Tuning a minibinder against a DjlA domain protein

The target is a co-chaperone DjlA N-terminal domain-containing protein from Hyphomicrobiales.

Target sequence: MLSVFRNFLAELTGGGTDKGFGEDDHRLAAAALLHHVVAVDGEVTESERQRLHDLLQNRYGLDADATEDLMRAAEKADDEAVDFYRFTSVLKTRLDEIDREQIVAMMWDLVYADGRLTEFEDNVIWRVADLLGVSGRARLRLKKIVQSGGNVVADIAPQES

Starting binder sequence: SNMTEPLTPAETRELRSLFEQLYAKYGPTMTRYQKERHARFTREIMPMDQPVEKRMIMELMREAIAQ

All the structures and binding outcomes here come from computation, and none has been measured.

Step 1. The first mutation, E36->Q, removes a negative charge from the binder's second helix, at a position that has no steady contact with the target. The predicted binding is essentially unchanged from the starting design, which stays as our baseline. Q36 finds no lasting partner either, so the swap probably has little to act on.

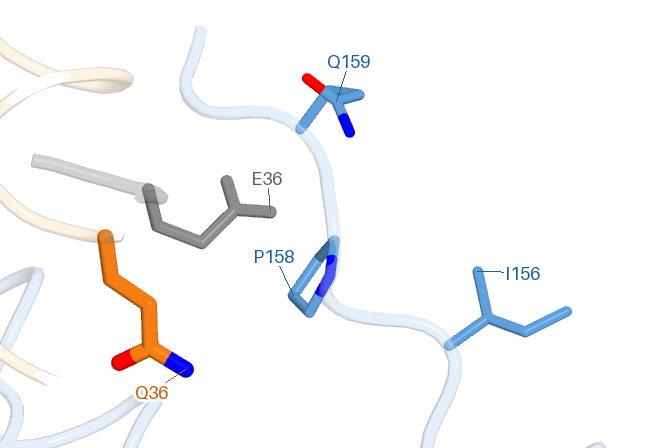
E36->Q near target I156, P158 and Q159, with the old side chain in gray, the new one in orange and target residues in blue. Here and below, any dashes link polar atoms that lie close in one sampled model; the discussion ignores those that don't recur across predictions.

Step 2. In the binder's first helix, L22 rests against target L9 and L12. Relative to the baseline, L22->Y makes the modelled interaction neither stronger nor weaker, and we keep leucine. The larger ring also reaches target T13, but binder Y26 loses touch with L12. The two tyrosines may simply be sharing the same patch of surface.

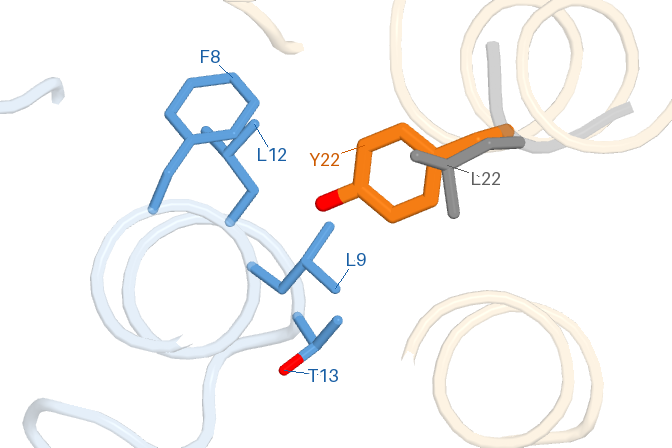
L22->Y with target F8, L9, L12 and T13.

Step 3. R32->M replaces a charged side chain in the second helix that only grazes target N58 and A154. The variant's computed affinity is on par with the baseline, so it is set aside. M32 settles against target V153, as does binder Y33, which gives up its packing against Y60 and D99. These gains and losses plausibly cancel.

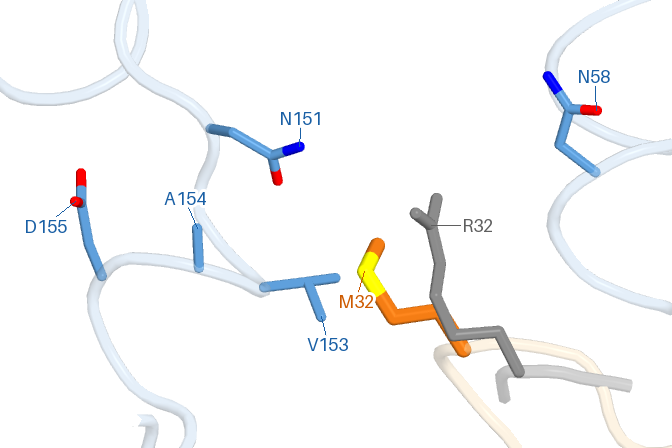
R32->M with target N58, V153 and A154.

Step 4. Binder E53, in the third helix, lies against target L2 and hydrogen bonds to its backbone. E53->S is predicted to leave the binder about equally potent, and the baseline stands. Serine is much shorter and makes no steady contact, which suggests that the glutamate's hold on the start of the target chain adds little.

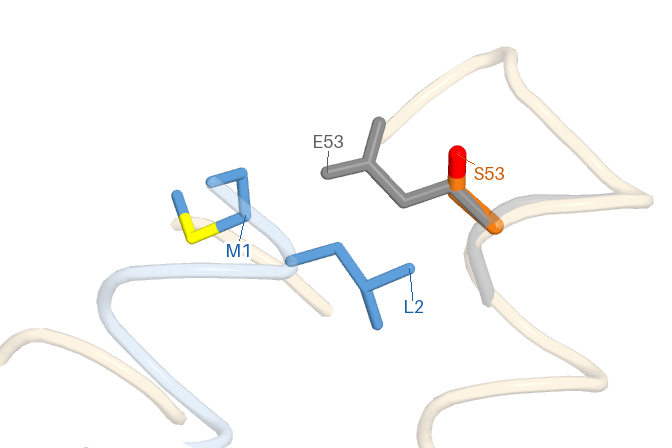
E53->S with target M1 and L2.

Step 5. F41->Y adds a hydroxyl to a ring in the second helix that sits among target M1, V4, F5 and F8. In the modelled complex, the variant binds about as favorably as the baseline and is not adopted. Y41 keeps V4, F5 and F8, lets go of M1, and hydrogen bonds to target D99. Binder E36 also ends up near D99, and repulsion between those acids may offset the new bond.

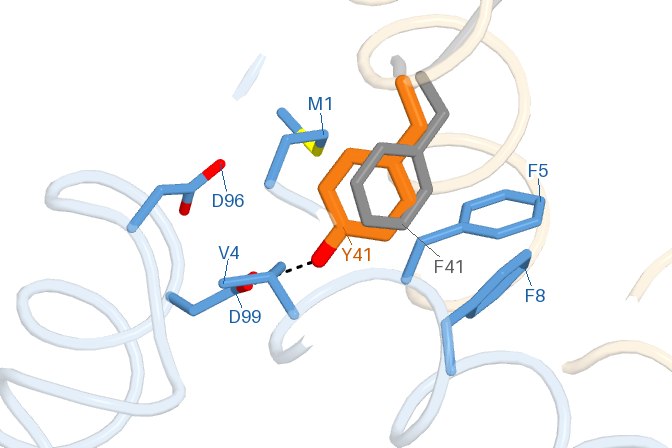
F41->Y with target M1, V4, F5, F8 and D99.

Step 6. Binder Y33, also in the second helix, touches target R59, Y60 and D99 and forms a hydrogen bond with D99. Given Y33->E, the model expects roughly unaltered binding, so tyrosine stays. E33 has no steady contact, and binder R37 loses its salt bridge to D99. However, the binder shifts, bringing its P28 and T29 against target R59, Y60 and H26. Those new loop contacts may make up the difference.

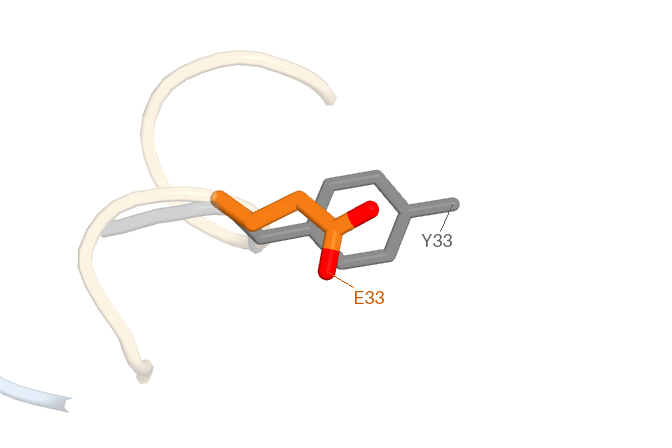
Y33->E, with the old binder laid onto the new pose and no target residue close enough to draw.

Step 7. M30->E puts a charge in the loop between the binder's first two helices, where methionine leans on target L12. The prediction is binding far weaker than the baseline's, and the mutation is dropped. The model finds no pose it trusts, so we have no new contacts to read. A reasonable guess is that a carboxylate, which prefers water, fits badly against the hydrophobic leucine.

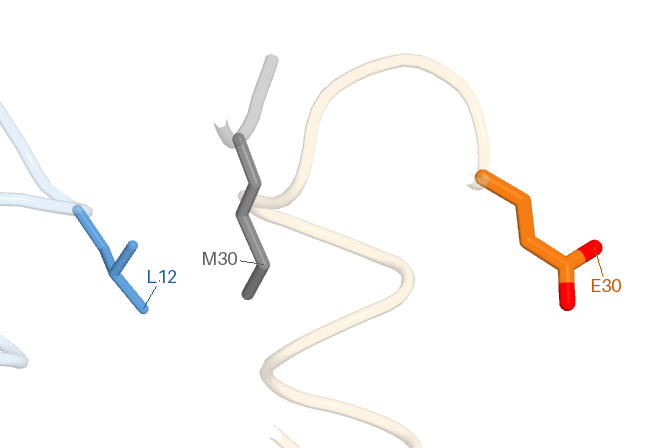
M30->E with target L12, the variant laid onto the earlier design's pose.

Step 8. F41->L swaps the ring that contacts target M1, V4, F5 and F8 for a smaller, branched hydrocarbon. This makes the predicted interaction stronger, and the variant becomes the new baseline. L41 touches just F5 and F8. Elsewhere, binder Q34 gains a hydrogen bond to target E11, E53 gains one to the backbone of M1, and Y33 trades its packing on Y60 and D99 for V153. Leucine may let the helix seat more comfortably than either aromatic ring while keeping the contact nonpolar.

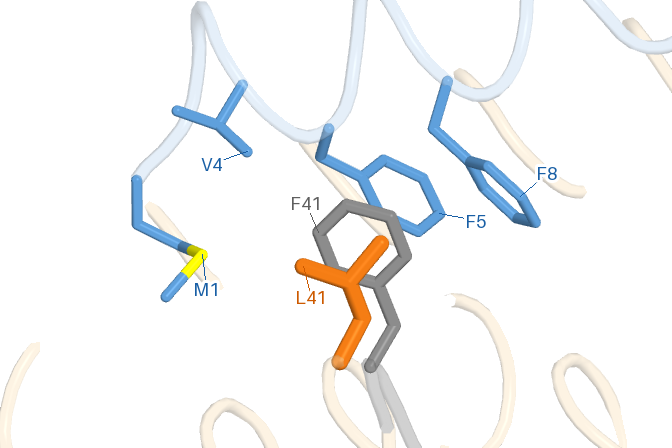
F41->L with target M1, V4, F5 and F8.

Step 9. Y26->I shortens a side chain in the first helix that spans target L12 and T13. Computed affinity declines relative to the baseline, so we keep Y26. Isoleucine still touches L12 but no longer reaches T13, and binder L22 comes away from L12. Being hydrophobic is apparently not enough here, and the reach of the ring seems to matter.

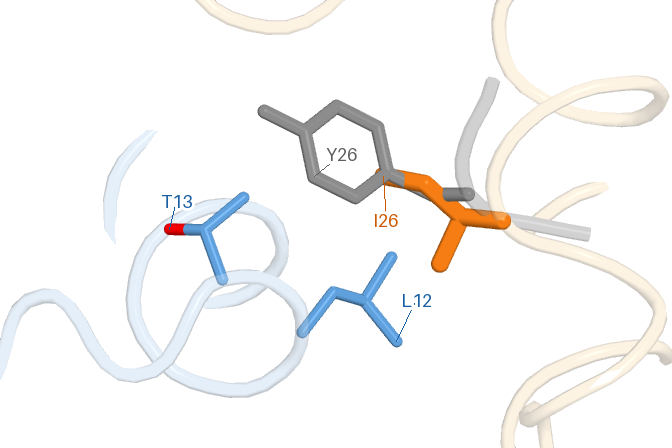
Y26->I with target L12 and T13.

Step 10. In the current baseline, binder Y33 lies against target R59 and V153. Y33->Q is expected to make the binder less potent, and it is not carried forward. Q33 has no steady partner, the pose moves, and both the Q34 hydrogen bond to target E11 and the R37 salt bridge to D99 disappear. Glutamate also shifted the pose in step 6, on a different baseline, but new loop contacts came with it. Tyrosine may help set the binder's position, with the cost of removing it depending on where the binder lands.

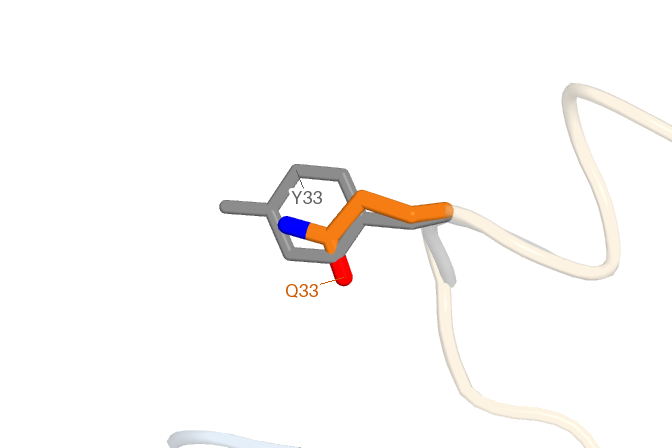
Y33->Q, with the old binder laid onto the new pose and no target residue close enough to draw.

Step 11. L41->D places an acid of similar size where the binder's leucine meets target F5 and F8. In the modelled complex, this variant binds far less favorably than the baseline, so leucine remains. D41 touches only F5, and binder R37 loses its salt bridge to target E11. Phenylalanine, tyrosine and leucine all offer a nonpolar surface here, whereas aspartate probably pays heavily for shedding water beside the target's rings.

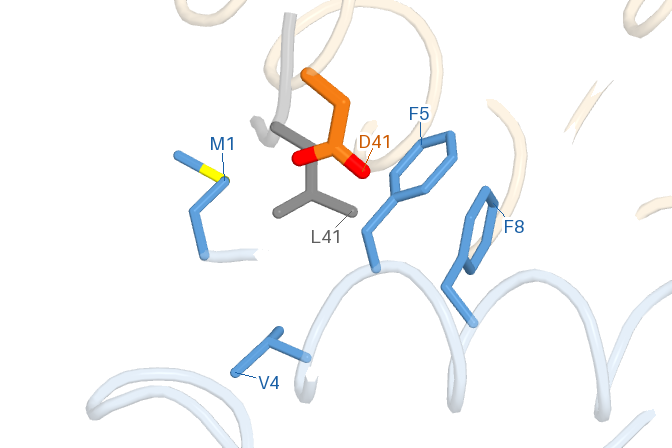
L41->D with target M1, V4, F5 and F8.

Step 12. Binder R40, in the second helix, forms salt bridges with target D96 and D99 and rests on I98. Given R40->S, the model expects improved binding, and this becomes the baseline, now carrying F41->L/R40->S. The small serine touches target P158. Binder R37 gives up E11 and pairs with D96 as well as D99, while Y33 hydrogen bonds to D99. The two arginines may have been crowding the same acidic patch, which one can serve better alone.

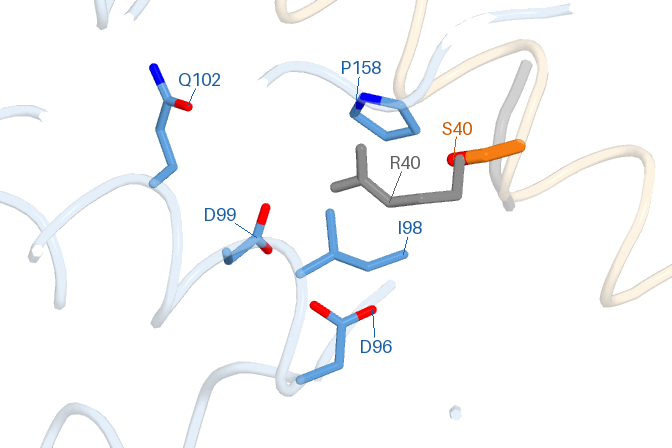
R40->S with target D96, I98, D99 and P158.

Step 13. R37->H changes the binder arginine that now bridges to target D96 and D99 and lies against F8, I98 and P158. The computed verdict is much weaker binding than the baseline, and the mutation is discarded. H37 retains only F8. Binder Y33 also loses target D99 and Q102, and Q34 loses its hydrogen bond to E11. Histidine is shorter and mostly uncharged at neutral pH, so it likely cannot hold the acidic patch.

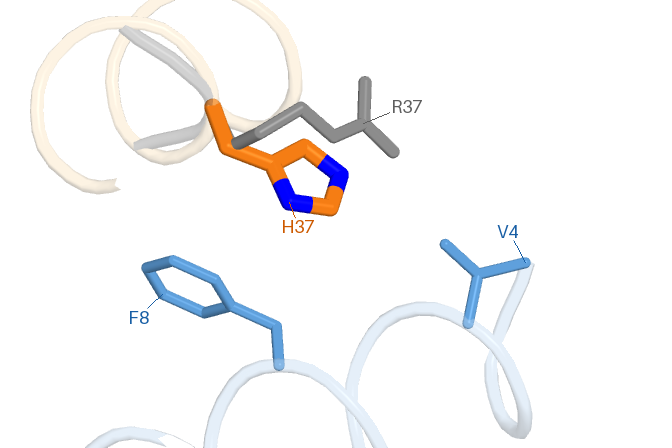
R37->H with target V4 and F8, the old binder laid onto the new pose.

Step 14. R37->M gives the same position a long, flexible, neutral side chain in place of the arginine paired with target D96 and D99. Relative to the baseline, the predicted interaction is far weaker, and R37 stays. Like histidine, methionine keeps only F8, and binder Y33 again comes off D99 and Q102. Together, the two results suggest that covering F8 is not sufficient and that arginine's charged tip is what counts.

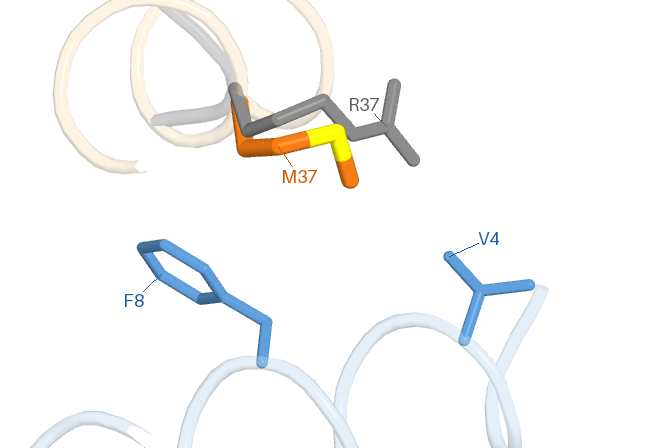
R37->M with target V4 and F8, the old binder laid onto the new pose.

Step 15. I57->W enlarges a residue in the binder's third helix that contacts target F5. Modelled affinity falls below the baseline's, so isoleucine is retained. Tryptophan touches M1 and L2 as well as F5, but binder I45 and E53 both lose their hold on M1. The bulky ring seems to win its extra contacts by displacing those of its neighbors.

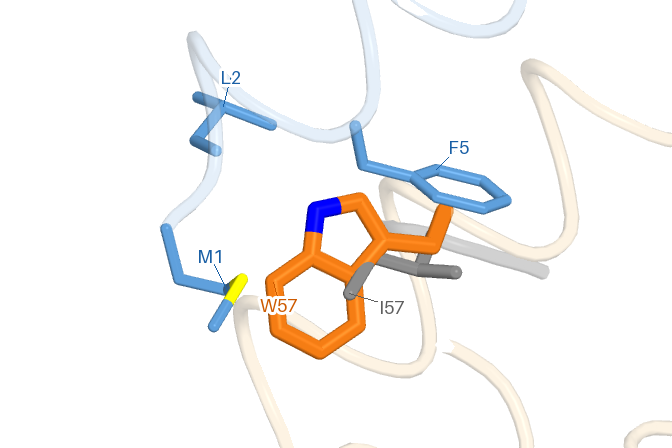
I57->W with target M1, L2 and F5.

Step 16. Binder R32 now rests against target A154. R32->L is predicted to leave the binder about as potent as the baseline, which does not change. Leucine makes the same contact with A154, while binder Q67, far along the chain, loses target T13. As with methionine in step 3, removing this charge has little effect, so the position looks tolerant.

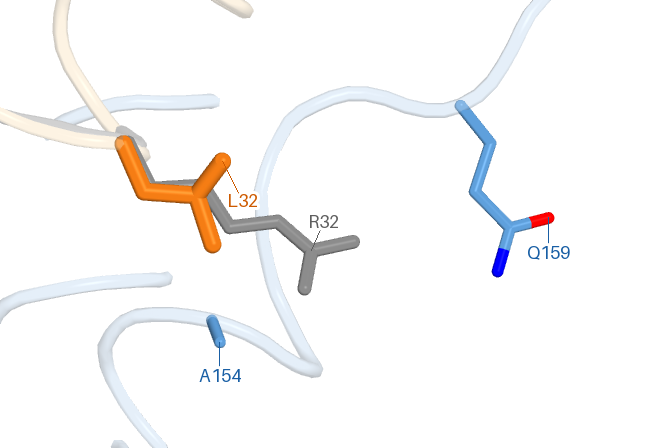
R32->L with target A154 and Q159.

Step 17. E36->D keeps the charge but trims one carbon from a binder side chain that by now touches target A157 and P158. In the modelled complex, the variant binds more favorably than the baseline and takes its place. D36 keeps only P158, and binder R32 loses A154. The contacts do not explain the gain. A shorter side chain might sit more easily beside the target's tail, but that is a guess.

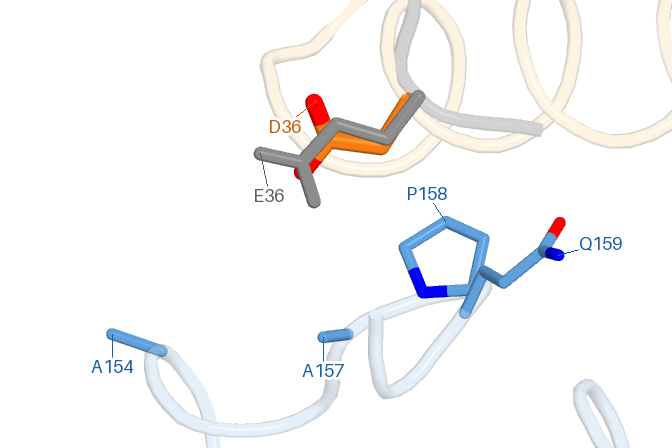
E36->D with target A154, A157, P158 and Q159.

Step 18. In the third helix, binder L60 lies against target R6. Given L60->M, the model expects much the same binding as the baseline, so we keep leucine. Methionine also contacts R6, and binder I57 picks up target L2. The two nonpolar side chains are similar in size and probably do the same job.

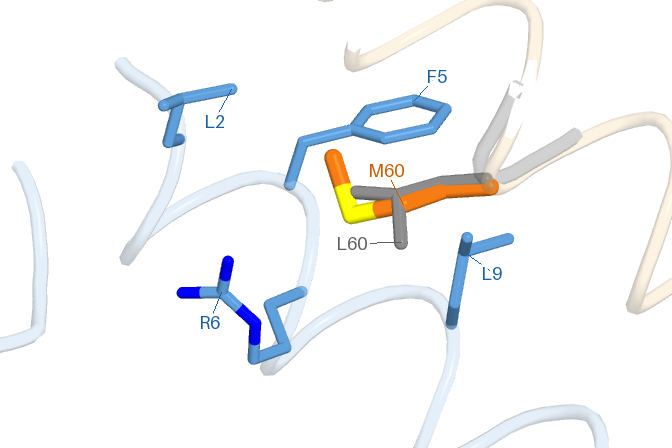
L60->M with target L2, F5, R6 and L9.

The best design carries E36->D/R40->S/F41->L. It is predicted to bind far better than the starting design, and the model is confident in its interface.

Final binder sequence: SNMTEPLTPAETRELRSLFEQLYAKYGPTMTRYQKDRHASLTREIMPMDQPVEKRMIMELMREAIAQ

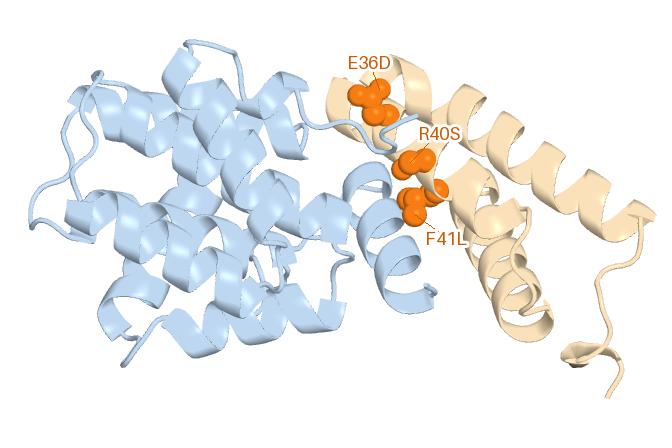
The whole final complex, with the target in pale blue, the binder in pale orange and the side chains that differ from the start as orange spheres.

So what does this target want? The predictions favor a nonpolar surface along its N-terminal stretch, from M1 to T13. At binder position 41, beside target F8, leucine does better than an aromatic ring and far better than aspartate. Around target L12, the model prefers Y26 to the shorter isoleucine and M30 to a charged glutamate. Against target F5, it prefers isoleucine to tryptophan at binder position 57. Binder F19, I45 and M61 also cover F5, though they were never varied.

At the target's acidic D96 and D99, the predictions favor a single well-placed arginine, binder R37, with a small serine at 40. Tyrosine at 33 appears to help hold the pose, and aspartate is preferred to glutamate at 36 for reasons that remain unclear. Binder positions 22, 32, 53 and 60 tolerate the substitutions tried.

The things to avoid, on these predictions, are acids against the hydrophobic stretch, the loss of R37, and bulk that pushes neighboring side chains off the target. Extra contacts are a poor guide on their own, since every mutation that improves predicted binding here makes a side chain smaller.